Substitutions in a nanobody against an Acidobacteriota thioredoxin-like protein

The target was a thioredoxin-like fold domain-containing protein from Acidobacteriota.

Target sequence: MAYFSDPDARVLADRLQSLQSPVRLTFFTQSLDCESCPATKGILDGLAAASPLVTVDEHDLLLDKGLAETMGIERAPAVAVVGETDPGVRFYGAPEGYELVSLLDAILAVSANDSGLSATTRQRLVGLTEALHLQVFSTPT

Starting nanobody, numbered sequentially rather than by an antibody scheme: EVQLVESGGGLVQAGESLRLSCAASGSISGIRYMGWYRQPPGKQREGVAAISSDGVTIYAESVKGRFAISKANAKNTVYLQMNSLRPEDTAVYYCKVVTRGPTYWGQGTQVTVSS

Backbone model:
């Protein structure tokens, strides 16, 4: 079930061409009673299809409570953007609209941190790390 | 490649039981959890039950106490025992297997419960 049109998928691939290091999208779904979880998975699968350096690592919030607690995740859908280490970047809800842009920026920033960065990119990553547990609310529209 | 194949569906009367099975056509490694979903006529697909590799189970409130999910680890097979079936359980039932890598879905099996 492809979430993105062919033109949109190409835009994503173009944006993700600059990735230098792998990024894991650790996704917490909820198998029961989660209306926005399918759309979130579709978005993440589209991002993974746009770059071989992006992977989706799916967990269920209720079945993997231990990992969820370790990562500070209390609701679904949730996405953690993880490089070599976990910088604490979290997204909640389906990342549509401007939240997709924010997710893409986080992916790029996390990848850039792992590969040795420009000064501008390093400044952005320091801000992300210091904002540990930042929750980015999105609304499905 | 790997395909999930559901079996055990059919037509039954209210109050009867069915047991669904879901088996992989090939080898699957890295399973995190497996589950059953259903799509009632004219409705969205909804979760029914899921079981983790460690055996933790969850159930939709509408089936708790009537349905039981189980697995056979050596065969990468998941089962759904459906007891005390009701007409509202009528749906296409799908199995899902989530691994450390891909997620797999079955093609679905029809369950029809007549009153």
């Amino acid at each position: 079930m492809a979430y993105f049109s062919d033109p949109d998928a190409r835009v994503l691939a173009d944006r993700l061409q600059s990735l230098q290091s792998p990024v894991r999208l650790t996704f917490f779904t909820q198998s029961l009673d989660c209306e926005s979880c399918p759309a979130t998975k579709g978005i993440l699968d589209g991002l993974a299809a746009a770059s071989p350096l992006v992977t989706v690592d799916e967990h269920d919030l209720l079945l993997d409570k231990g990992l969820a607690e370790t990562m500070g995740i209390e609701r679904a859908p949730a996405v953690a953007v993880v490089g070599e280490t976990d910088p604490g970047v979290r997204f909640y809800g389906a990342p549509e609209g401007y939240e997709l842009v924010s997710l893409l920026d986080a992916i790029l920033a996390v990848s850039a941190n792992d590969s040795g960065l420009s000064a501008t990119t390093r400044q952005r990553l320091v801000g992300l790390t210091e904002a540990l547990h930042l929750q980015v609310f999105s609304t499905p529209t | 490649e790997v395909q999930l194949v559901e079996s055990g569906g059919g037509l039954v009367q209210a109050g009867e039981s069915l047991r669904l099975s879901c088996a992989a056509s090939g080898s699957i490694s890295g399973i995190r959890y497996m589950g059953w979903y259903r799509q009632p006529p004219g409705k969205q697909r909804e979760g029914v039950a899921a079981i983790s590799s460690d055996g933790v189970t969850i159930y939709a409130e509408s089936v708790k106490g009537r349905f039981a999910i189980s697995k056979a680890n050596a065969k990468n097979t998941v089962y759904l025992q459906m007891n005390s079936l009701r007409p509202e359980d009528t749906a296409v039932y799908y199995c899902k297997v989530v691994t450390r890598g891909p997620t797999y879905w079955g093609q679905g099996t029809q369950v029809t419960v007549s009153s």

Nothing was tested at the bench, and all structures and effects on binding are a model's predictions.

The first step changed serine 52 to asparagine in the binder's CDR2, and predicted affinity held steady. Ser52 had rested against Leu63, in a loop of the target. Asn52 kept that contact and added a hydrogen bond to the leucine's backbone, but the binder's Val56 lost its own contact with Leu63. Gain and loss may have cancelled, and the starting sequence remained the working design.

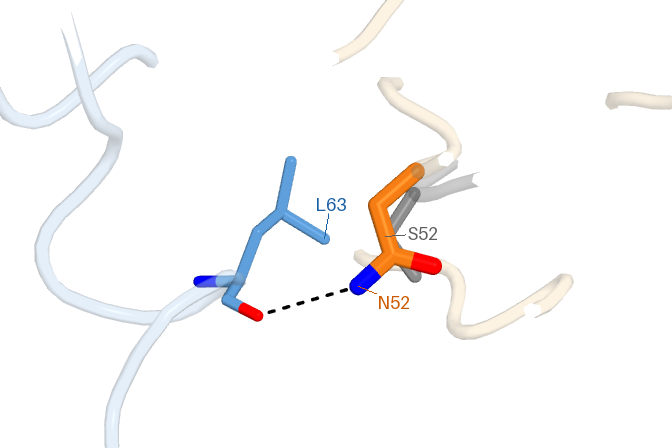
Serine 52 to asparagine beside target Leu63, with the old side chain in gray, the new one in orange and the target in blue. In every panel, a dashed line is a polar contact in that particular model; the text goes by what most predictions agree on, which may be fewer bonds.

The next step, tyrosine 33 to glycine in CDR1, was predicted to bind far worse than the working design. Tyr33 had formed a hydrogen bond to the target's Glu58 and lain against its His59, Asp60 and Leu63. With glycine, the model could not place the binder reliably. Removing the side chain probably left a gap and made the loop more flexible. Tyrosine was retained.

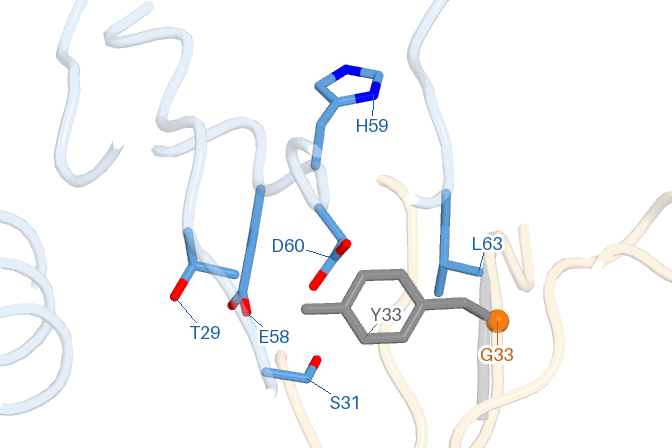
Tyrosine 33 to glycine, overlaid on the earlier pose, near target Glu58, His59, Asp60 and Leu63.

With tyrosine 59 changed to histidine in CDR2, the binder was predicted to hold the target more tightly. Both rings only grazed the target's Leu32, so the contacts did not explain the gain. His59 entered the working design.

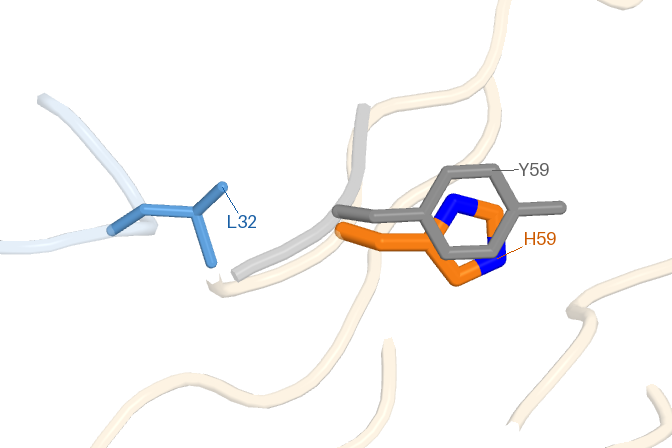
Tyrosine 59 to histidine beside target Leu32.

Changing glycine 101 to glutamate in CDR3 weakened the predicted interaction. Gly101 had made only glancing contact with the target's Val56, whereas Glu101 lay against its Thr55. The new carboxylate formed no salt bridge, so the added contact may not have repaid the cost of bringing a charge out of water. The substitution was dropped.

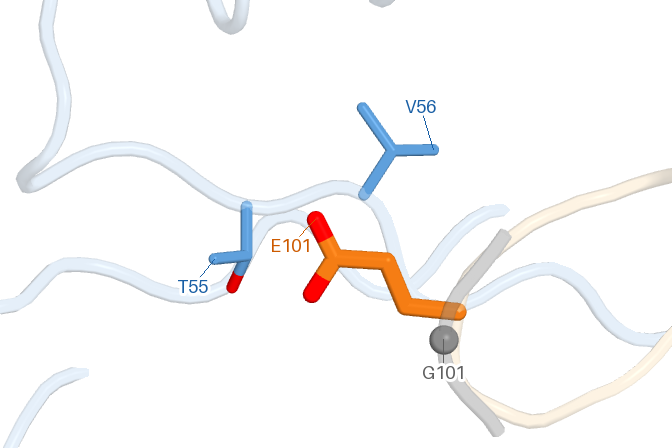
Glycine 101 to glutamate near target Thr55 and Val56.

Glycine 101 to aspartate was also a predicted impairment. Like glycine, Asp101 just brushed the target's Val56. Shortening the acid had not solved the problem, which suggested that either the charge or the loss of glycine's backbone freedom was costly. Gly101 stayed.

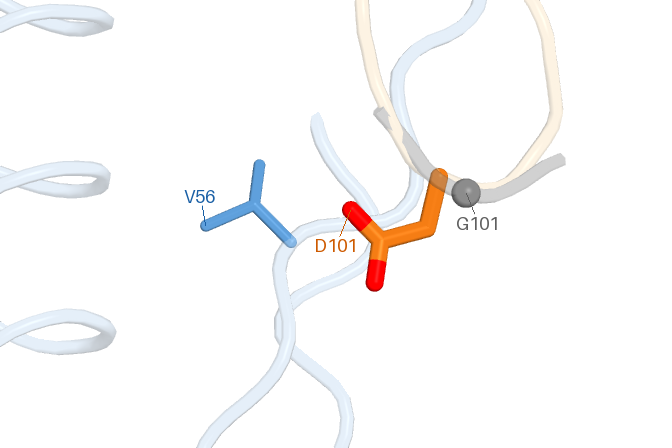
Glycine 101 to aspartate beside target Val56.

Tyrosine 33 to tryptophan brought a loss of computed affinity. The larger ring still met the target's Asp60 and Leu63 and reached its Thr29, but gave up the hydrogen bond to Glu58 and the contact with His59. Elsewhere, binder Val56 came away from target Leu63, and binder Thr103 lost its hydrogen bond to target Lys41. The extra bulk seemed to have disturbed the wider interface, and it was not adopted.

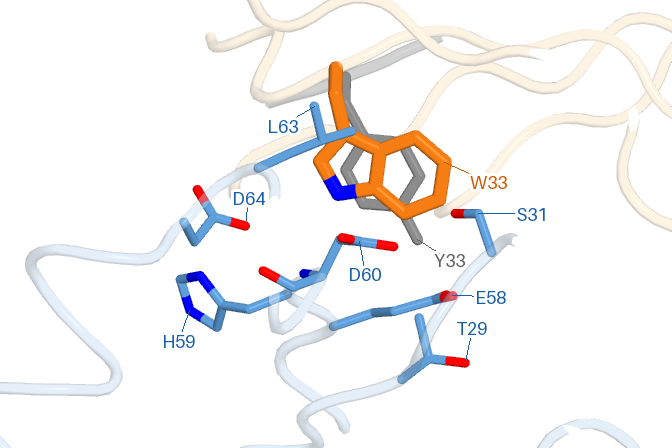
Tyrosine 33 to tryptophan among target Thr29, Glu58, His59, Asp60 and Leu63.

Under the substitution of glycine 101 to arginine, predicted affinity fell sharply. Where glycine had skimmed the target's Val56, arginine yielded no dependable model of the complex. Since both signs of charge had now fared badly, simple electrostatic repulsion was an unlikely explanation. The loop may have needed glycine's small size or flexibility, although no neutral replacement was tried. Glycine was kept.

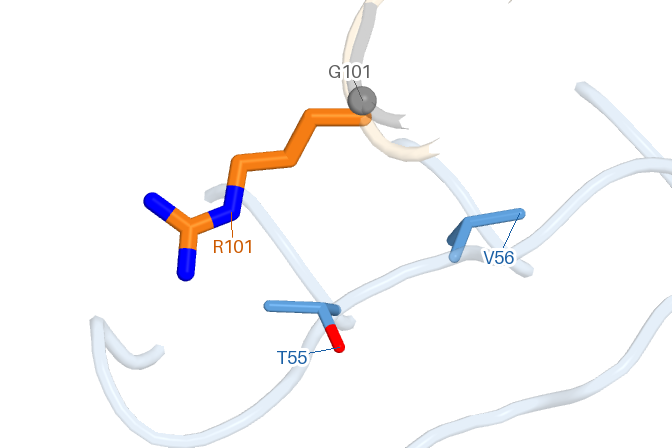
Glycine 101 to arginine, overlaid on the earlier pose, near target Thr55 and Val56.

Tyrosine 33 to arginine came out worse than the working design in predicted binding. Arg33 replaced tyrosine's hydrogen bond to the target's Glu58 with a salt bridge, hydrogen-bonded to its Ser31, and lay against Glu58, Asp60 and Leu63, though no longer His59. These attractive contacts did not account for the decline. Confining and partly burying a long, charged side chain may have cost more than they returned, and arginine was set aside.

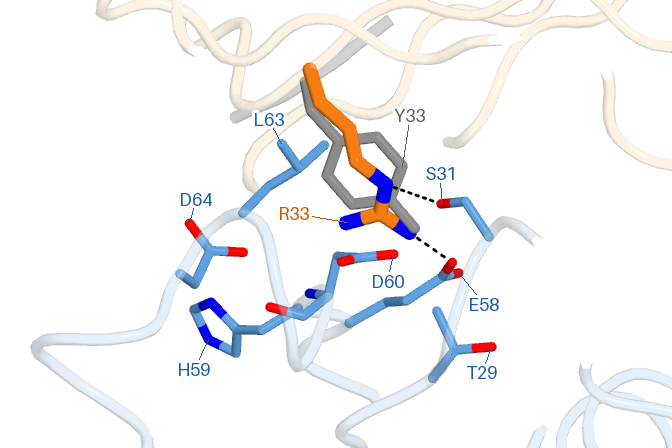
Tyrosine 33 to arginine among target Ser31, Glu58, Asp60 and Leu63.

With tyrosine 33 changed to asparagine, the binder was expected to bind more tightly. Asn33 kept only the contact with the target's Leu63, giving up those with Glu58, His59 and Asp60. A compact, neutral amide may have occupied the site without the crowding of a ring, the charge of arginine or the gap left by glycine. Fewer contacts had not meant a poorer design, and Asn33 joined His59 in the working design.

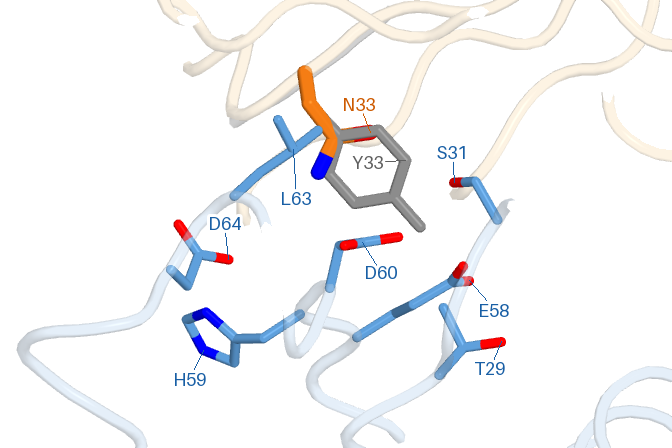
Tyrosine 33 to asparagine among target Glu58, His59, Asp60 and Leu63.

Asparagine 33 to aspartate, made together with threonine 103 to asparagine in CDR3, greatly weakened the predicted interaction. Asn33 had touched the target's Leu63, and Thr103 had hydrogen-bonded to its Lys41 and Glu58, but the variant had no trustworthy bound arrangement. Aspartate may have been repelled by the target's nearby Asp60 and Asp64, or the loss of the threonine hydroxyl may have mattered. Neither substitution was tried alone, so the blame could not be assigned, and both were discarded.

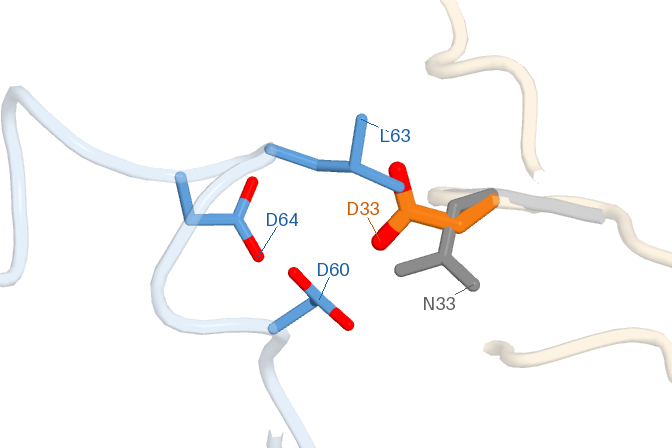
Asparagine 33 to aspartate, overlaid on the earlier pose, near target Asp60, Leu63 and Asp64.

Valine 56 to tyrosine in the binder's CDR2 made no appreciable difference to predicted binding. The ring lay against the target's Leu63 as valine had, apparently exchanging one adequate hydrophobic surface for another. The working design kept valine.

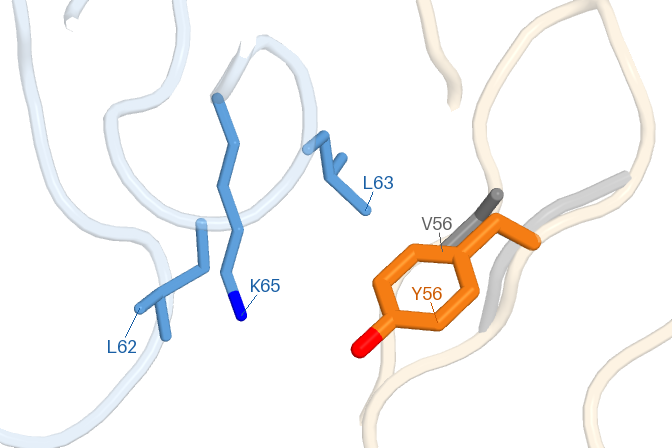
Valine 56 to tyrosine near target Leu62, Leu63 and Lys65.

Serine 52 to asparagine and valine 56 to tyrosine, applied together, gave a gain in predicted affinity. Both new side chains lay against the target's Leu63, as the old ones had, and Asn52 added its hydrogen bond to that residue's backbone. In the first step this bond had come at the expense of the contact from binder position 56, which tyrosine now maintained. Each substitution had been neutral separately, so they may have cooperated, although Asn52 had been tried alone only before positions 33 and 59 changed. Both were carried forward.

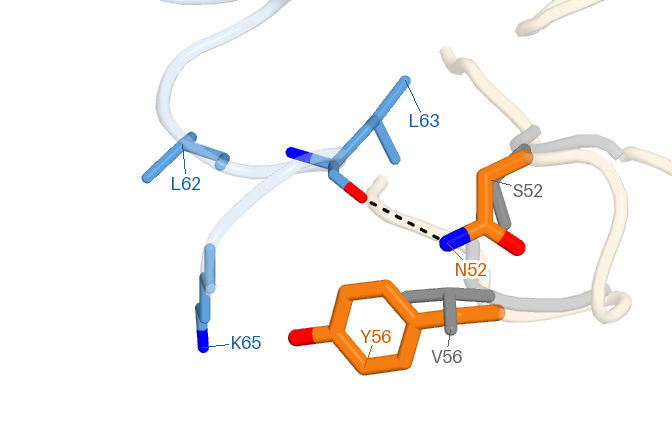
Serine 52 to asparagine and valine 56 to tyrosine near target Leu62, Leu63 and Lys65.

Under asparagine 33 to lysine, predicted affinity dropped steeply. Asparagine had sat against the target's Leu63, while lysine left the model without a credible docking position. As with arginine, the target's neighboring acids did not make a positive charge welcome, perhaps because a long, charged chain fitted poorly beside the leucine. Asn33 remained.

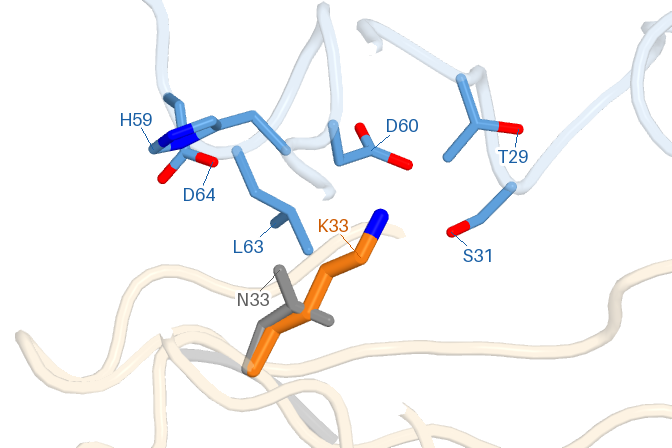
Asparagine 33 to lysine, overlaid on the earlier pose, near target His59, Asp60, Leu63 and Asp64.

Tyrosine 56 to threonine was computed to bind worse than the working design. Tyr56 had pressed against the target's Leu63, which Thr56 scarcely reached. Threonine resembles valine in shape but has a hydroxyl in place of one methyl group, so it probably offered less of the nonpolar surface that valine and tyrosine had supplied. Tyrosine stayed.

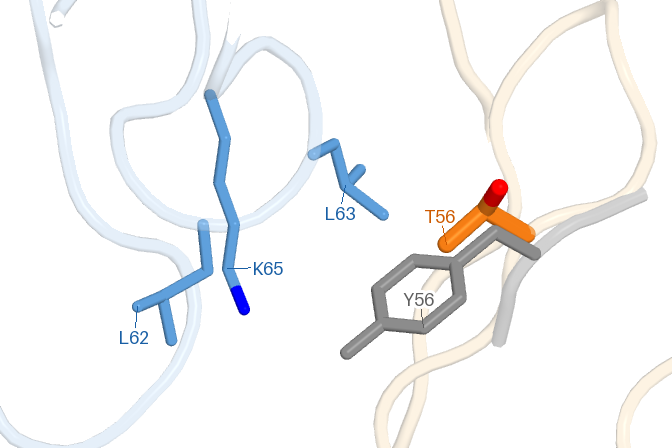
Tyrosine 56 to threonine near target Leu62, Leu63 and Lys65.

With alanine 50 changed to valine in CDR2, the binder was predicted to hold the target more loosely. Ala50 had lightly touched the target's Ser31 and Leu63. Val50 made fuller contact with Leu63, but binder Asn52 lost its hydrogen bond to that residue's backbone. The branched side chain may have nudged the target loop out of position, and alanine was retained.

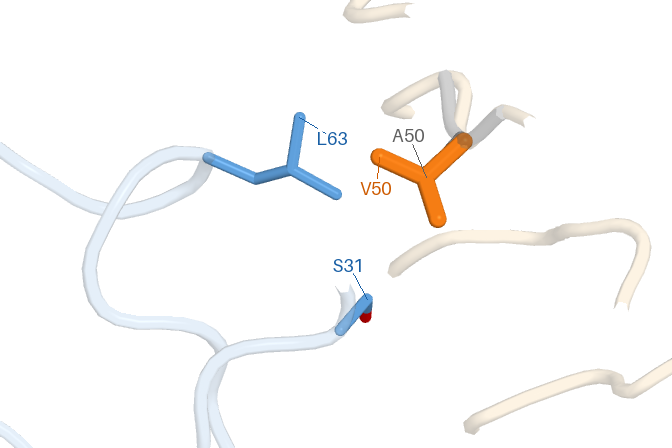
Alanine 50 to valine beside target Ser31 and Leu63.

The best design overall therefore carried Asn33, Asn52, Tyr56 and His59. It was predicted to bind far better than the starting nanobody, and its interface was modelled with confidence.

Final sequence: EVQLVESGGGLVQAGESLRLSCAASGSISGIRNMGWYRQPPGKQREGVAAINSDGYTIHAESVKGRFAISKANAKNTVYLQMNSLRPEDTAVYYCKVVTRGPTYWGQGTQVTVSS

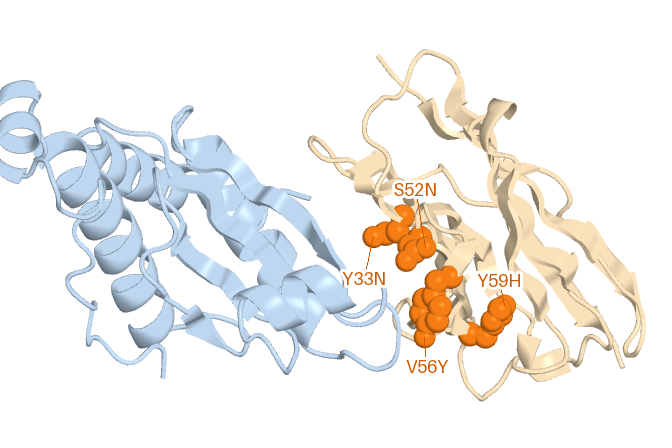
The whole final complex, with the target in pale blue, the binder in pale orange and the side chains that differ from the start as orange spheres.

The predictions favored a binder that surrounded the target's Leu63 without crowding it. Binder Asn33, Asn52, Tyr56 and Ile58 all met this residue, and Ile58 also covered target Leu32 and Leu62. A compact neutral amide did best at position 33, and an amide at 52 reaching the target backbone paired well with an aromatic ring at 56. Alanine was preferred at 50 and glycine at 101, as was histidine at 59, for reasons the contacts did not reveal.

The modelled polar anchor was the target strand carrying Asp57, Glu58 and His59. Binder Arg32 formed a salt bridge with Asp57 and hydrogen bonds to His59 and the backbone of Glu58. Target Glu58 also received a salt bridge from binder Lys96, a hydrogen bond from Thr103 and nonpolar contact from Val98, while the binder's framework Tyr37 hydrogen-bonded to target Ser31. None of these binder residues was varied alone, so their importance was inferred from the structure. The predictions argued against glycine, tryptophan or a positive charge at binder position 33, aspartate there combined with asparagine at 103, charged side chains at 101, threonine at 56 and added bulk at 50.